The binder covered a stretch of strands on a DSBA-like thioredoxin domain-containing protein from Aerococcaceae, where acidic side chains lay beside an aromatic patch, bordered by loops and charged helices. Every structure and change in binding described here was computed, and none was measured.

Target sequence: MNQYRIEYRHNGIASYLELYLFVNPLGQSCYISEKEILKLPHLITSKIDFHILPLLNQNLIQDYMRRHQMDASNLQLRNQVYRAVYQAAIAYKAACIQGKKIGRLFLLRIQELAKSDIFTLDEDHFISIAKDLQCDVETFMSDYRSDFVRQLFIKDQRIAQELQVTQSPSLVIFEFNHHEGRVLTNRPITCKQALEEIDSIVEENIIHHQKRQSKRLLKLVKNKPVQK

Starting binder, a nanobody: DVQLVESGGGLVQAGGSLRLSCAASGFTFSDSAMYWGRQAPGKGREWVSDIRWSGSDTYYASSVKGRFTISRDNAKNTLYLQMNNLKPEDTALYYCVKLQSNSGGYGYFVWGQGTQVTVSS

Here is the predicted structure of the unmutated complex.
């Protein structure tokens, strides 16, 4: 295991990264992408604020059905898939109220069960996962049924719309010293791809700073991914 | 249209306290995550704290945790930063920040004009 971690800096200040991973809570490429991106805090010492948000729209449902050889023109089946994704998303958001770590584990457990048959996932499965994760199960179920959690889910969809995210998985990367966000839409998104994009962002910050300096200094914040 | 106007900065002795305010307009404040950033001369922009739209999820840089408290009043469209036990290394221009989308892009951080905080030893 590599004991050294990457530190991204700009002008003496450690970078702040904000990451939004938009996922289908029943999707297998999203499951893999989540596991990959969750490696980043172990590889980077810079602050990462990482958000995994459920995405639900008709394009996502159509893509899911096509990849699972389901008839996407069958409206009844389409509604069943939509409901399954929606209920999983709500359960995930309810689990998140009890902590980010609990929410992330809950999501991975839903996706593991979704490998078999998404139409058999129900409240009993969600309760079982919550118990296994040592959640307050009564509070979890109250939140699952609440308008508060539905409003949190609706806000997640608004964030996706504002960021022009329409497909899953999508990873949007922001860095405090870089004006523009970046997006990856690979299936799956790998930790290597995310690191390469962050490297690019930080390199652009350095180049932009150098162009703005009338007095050139050789003191650059170097982004060195390997420290042995 | 988006306007973020910081106030409450000033000169203060080490160990003192200040409360920063940010008046926000031009967007639905209650739907936005909000941030405090700071920048000392010649340094990069530093994340200090953020708060999610509900006010229940707050996060702090390790250098300020336990000393600074972020809060929001959604009825007044105002973001706050209570700064206690201030240190000379807290000297910086403090900014109210939000994440903004634009047409054709994936979004960006919008920064206010900033309010100067100077902590003397």

Residues are numbered sequentially along each chain, not by an antibody scheme. Each variant was built on the best design so far and compared with it.

With the swap R52H in CDR2, the nanobody was predicted to bind far worse. Arg52 had formed salt bridges with the target's Glu18 and Asp49 and a hydrogen bond to its His51. Histidine is shorter and mostly neutral, so it probably could not span those acids, although the variant could not be placed reliably.

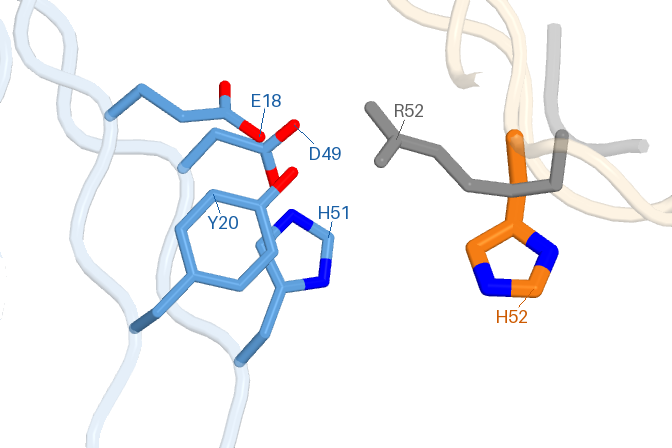
R52H near the target's Glu18, Asp49 and His51, with the old side chain gray, the new one orange and target residues blue. In every panel, a dashed line is a polar contact in that particular model; only those that persist from model to model count as bonds in the text.

F109E, in CDR3, made binding far less likely, by the model. Phe109 had rested against the target's Phe174 and Phe176, and no dependable complex emerged with glutamate. Burying a charge against those rings would be expected to be costly.

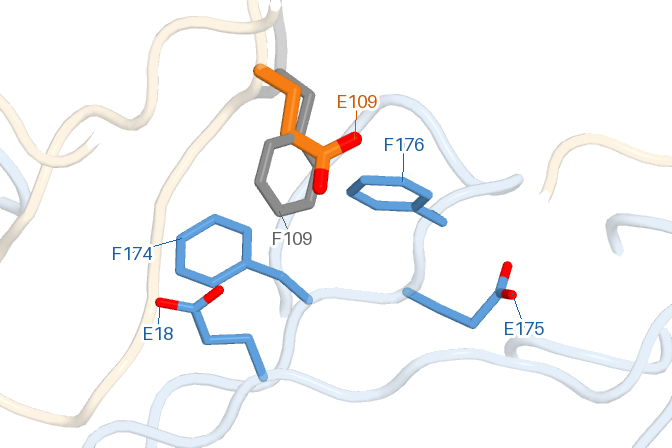
F109E laid onto the earlier design's pose, beside the target's Phe174 and Phe176.

The CDR3 swap Y106F was predicted to bind worse. Tyr106 had lain against the target's Val183, and removing its hydroxyl left the binding geometry uncertain. That contact does not explain the loss, since phenylalanine keeps the ring.

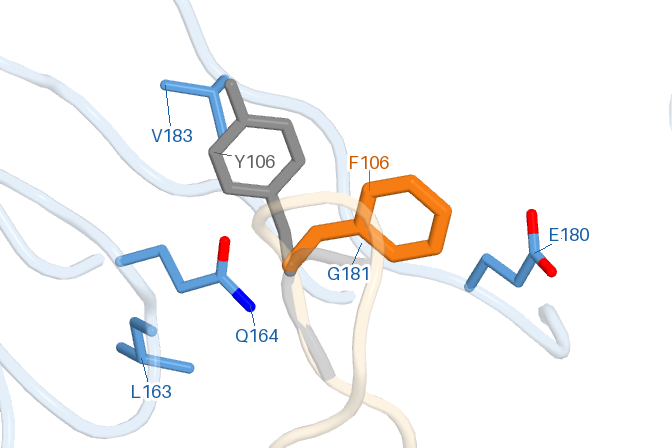
Y106F with the target's Gln164, Gly181 and Val183.

R52Y was far less likely to bind, by the model, and yielded no trustworthy pose. Tyrosine can donate a hydrogen bond but offers no positive charge to the target's Glu18 and Asp49. Together with the histidine result, this suggested that the starting design relied on arginine's charge and reach.

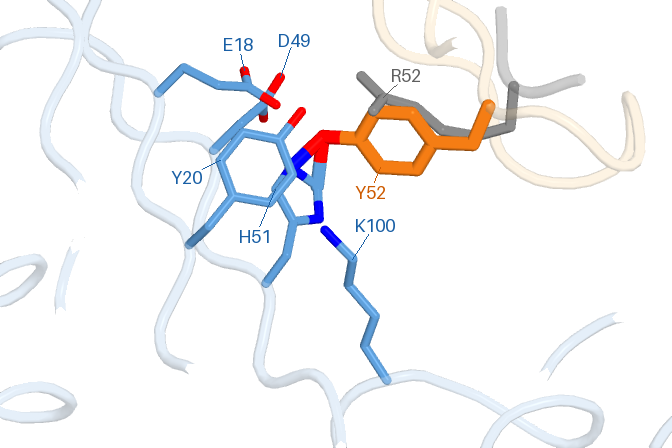
R52Y beside the target's Glu18, Asp49 and His51.

Predicted binding was far worse for the CDR3 pair S101F/F109P. Ser101 had hydrogen-bonded to the backbone of the target's Glu162, while the binder's Phe109 had covered the aromatic patch. Both hydroxyl and ring were removed from those spots, and proline may also have distorted the loop. The pose was unresolved, and neither swap could be blamed alone.

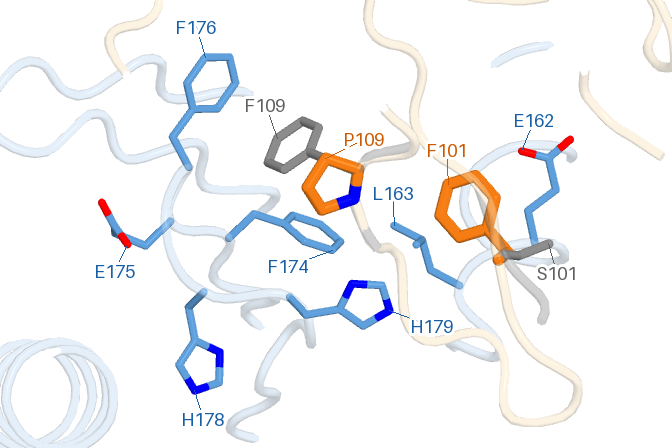
S101F/F109P laid onto the earlier design's pose, near the target's Glu162, Phe174 and Phe176.

L99R/Y106R, also in CDR3, was predicted to bind better and replaced the start as the best design so far. Leu99 had packed against the target's Tyr20 and Phe174. Arg99 kept that packing while adding a hydrogen bond to Tyr20 and a salt bridge to the target's Glu18. Arg106 preserved the contact with the target's Val183, lay against its Gly181, and hydrogen-bonded to its Leu163 and Gln164 backbones and, through the binder's own backbone, its Glu180. Arginine's hydrocarbon stem and charged tip plausibly suited both mixed surfaces, but the two contributions were not separated.

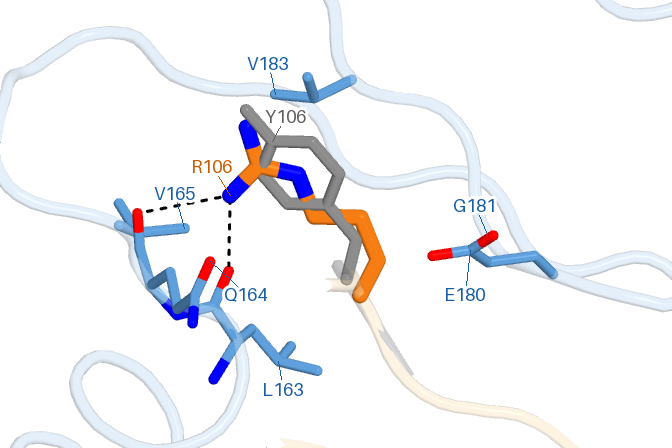
Y106R among the target's Leu163, Gln164, Glu180, Gly181 and Val183.

By the model, Y59S in CDR2 made binding more likely, and it was carried forward. Tyr59 had only grazed the target's Lys47, Asp49 and Lys100, and serine made no lasting contact at this stage. The contacts left the gain unexplained.

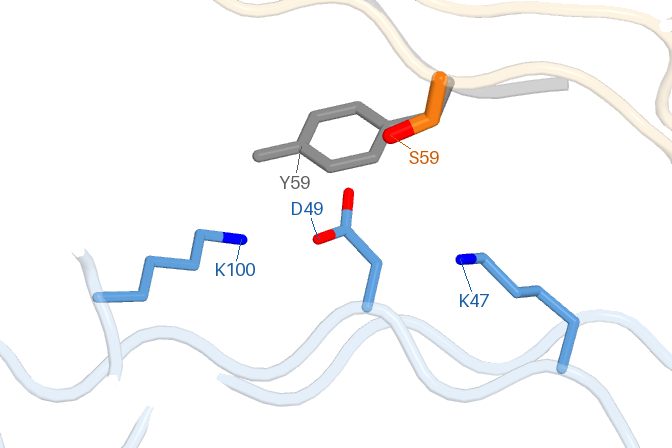
Y59S near the target's Lys47, Asp49 and Lys100.

The variant Y35F/S103T was predicted to bind far worse. In CDR1, Phe35 retained packing against the target's Glu18 and Phe176 and reached its Tyr16, but lost the hydrogen bond to Glu18, which gained a salt bridge with the binder's Arg52. In CDR3, Thr103 kept serine's backbone hydrogen bond to the target's Gln164. The missing tyrosine hydroxyl was thus the likelier cause, though it was not tested alone.

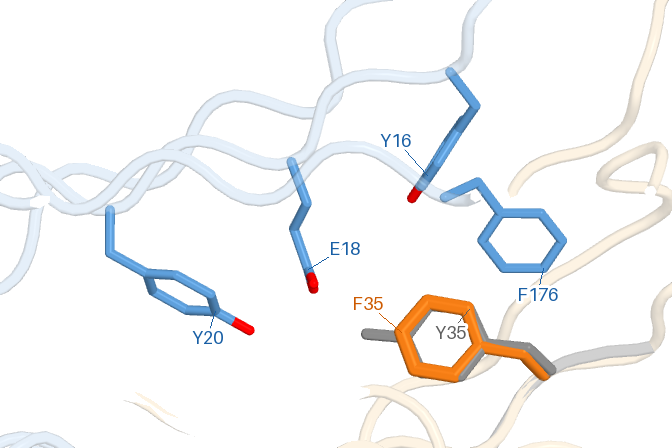
Y35F with the target's Tyr16, Glu18 and Phe176.

Y35N left the nanobody far less likely to bind, by the model. Asparagine merely brushed the target's Tyr16, giving up tyrosine's hydrogen bond and packing at the target's Glu18 and its packing at Phe176. A polar group apparently was not enough without a ring to carry it into place.

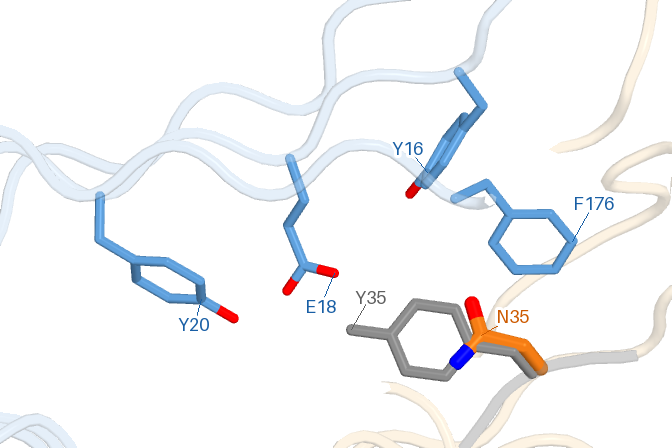
Y35N with the target's Tyr16, Glu18 and Phe176.

Predicted binding stayed about the same with G104L in CDR3, which was not kept. Glycine had skimmed the target's Gln164, and leucine only skimmed that residue and Glu180, so the extra bulk seemed to find little to pack against. Elsewhere, the binder's Asp31 gained a salt bridge to the target's Lys155, with no net benefit.

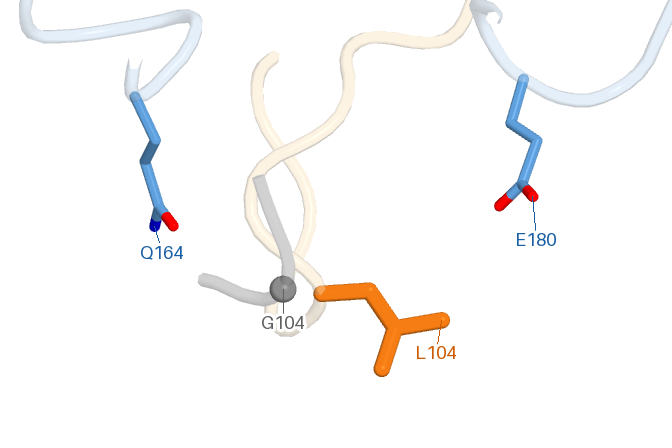
G104L near the target's Gln164 and Glu180.

R106N/G107K was predicted to bind worse. In this comparison, the binder's Arg106 touched the target's Glu180 and Gly181 only lightly, and Asn106 just grazed Glu180. Lys107 kept glycine's backbone pairing with Gly181, hydrogen-bonded to the target's Leu163 backbone and packed against its Leu163, Val172, Phe174 and Val183. Placing a charge among those nonpolar residues, or losing the arginine, may have outweighed the added contacts.

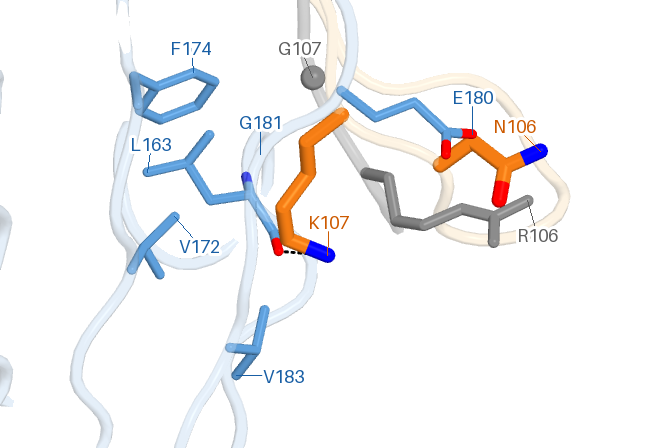
R106N/G107K beside the target's Leu163, Val172, Phe174, Gly181 and Val183.

D50Y in CDR2 was more likely to bind, by the model, and became the best design so far. Asp50 had hydrogen-bonded to the target's Tyr16 but sat close to its negatively charged Asp49. Tyrosine packed against the target's His51 instead, and probably helped by relieving that repulsion too. The binder's Asp31 and Trp53 also gained contacts with the target's Lys155 and Leu152, respectively, while framework contacts with the target's Asn11 and Ile13 disappeared.

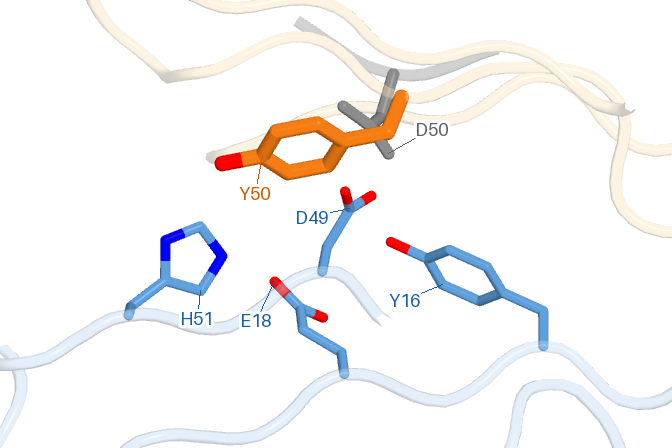
D50Y among the target's Tyr16, Asp49 and His51.

With R99E/S101I, predicted binding was far worse, and the model found no convincing placement. Ser101 had by then only lightly touched the target's Glu162, whereas the binder's Arg99 had engaged the target's Glu18, Tyr20 and Phe174. Reversing the charge beside Glu18 was the more plausible cause, though isoleucine may have contributed.

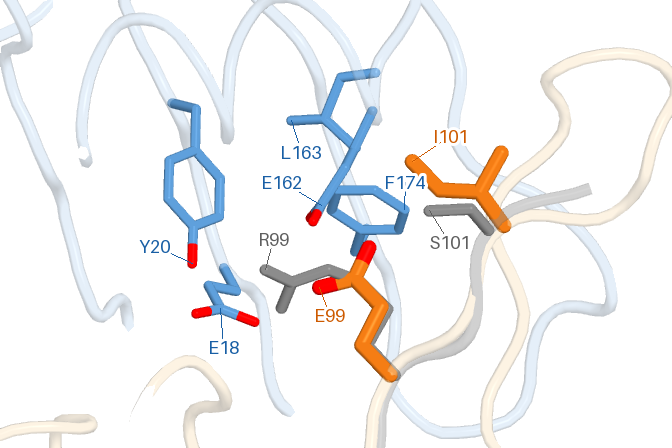
R99E/S101I laid onto the earlier design's pose, near the target's Glu18, Tyr20, Glu162 and Phe174.

S54D/G104S was predicted to bind better, and both swaps were kept. In CDR2, Ser54 had lacked any stable contact, and Asp54 just reached the target's Leu152. Ser104 lost glycine's faint touch on the target's Gln164. These contacts explained little, but the binder's Ser101 regained its hydrogen bond to the target's Glu162 backbone, hinting at an indirect effect on loop shape.

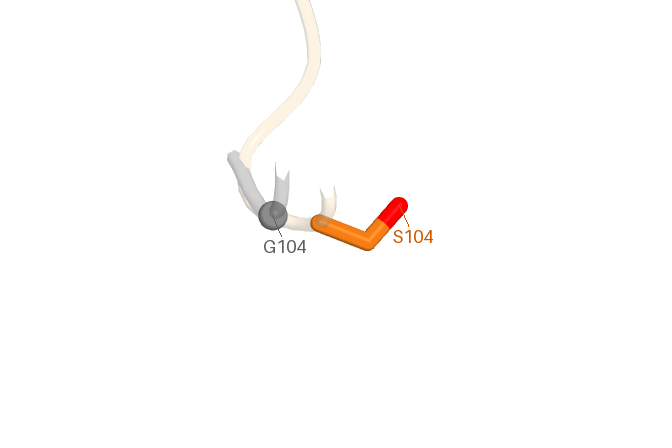
G104S, with no target residue close enough to be drawn.

The CDR1 swap D31N made binding less likely, by the model. Asn31 kept the backbone hydrogen bond to the target's Lys155 but lost aspartate's salt bridge to it. Because the two side chains are similar in size, the charge was probably what mattered.

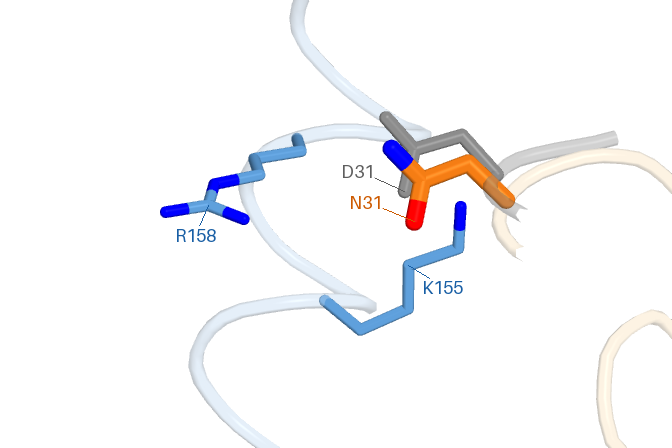
D31N beside the target's Lys155 and Arg158.

The best design overall carried D50Y/S54D/Y59S/L99R/G104S/Y106R. It was predicted to bind far better than the start, with a confidently modelled interface.

Final sequence: DVQLVESGGGLVQAGGSLRLSCAASGFTFSDSAMYWGRQAPGKGREWVSYIRWDGSDTSYASSVKGRFTISRDNAKNTLYLQMNNLKPEDTALYYCVKRQSNSSGRGYFVWGQGTQVTVSS

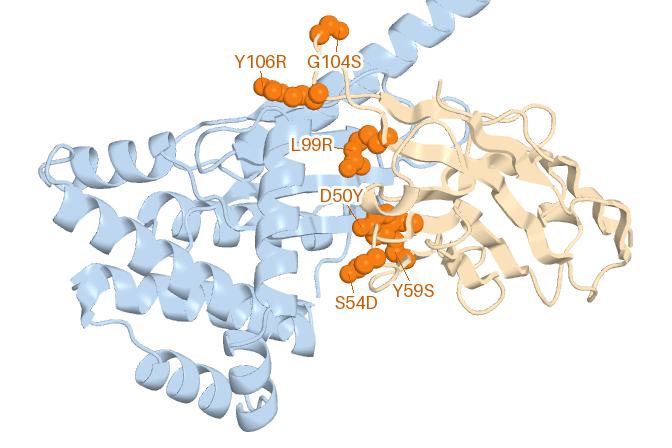
The whole final complex, with the target pale blue, the binder pale orange and side chains that differ from the start as orange spheres.

The predictions favored a binder that covered the target's Phe174 and Phe176 with aromatic side chains, here Phe109 supported by Trp47 and Trp111, and met the target's Glu18 with Tyr35 and Arg99. They also favored an acid at binder position 31 facing the target's Lys155, a neutral ring at binder position 50 against its His51, and serine at 59, which ultimately hydrogen-bonded to its Asp49. Arg106, introduced together with Arg99, reached the target's Leu163 and Gln164, while the binder's Gly107 paired backbones with the target's Gly181. Arginine was preferred at binder position 52 early on, although in the final model it had lost its salt bridges and lay near the target's like-charged Lys93. The predictions argued against acids facing the target's Glu18, Asp49 or aromatic patch, against trimming the binder's Tyr35, and against neutralizing its Asp31.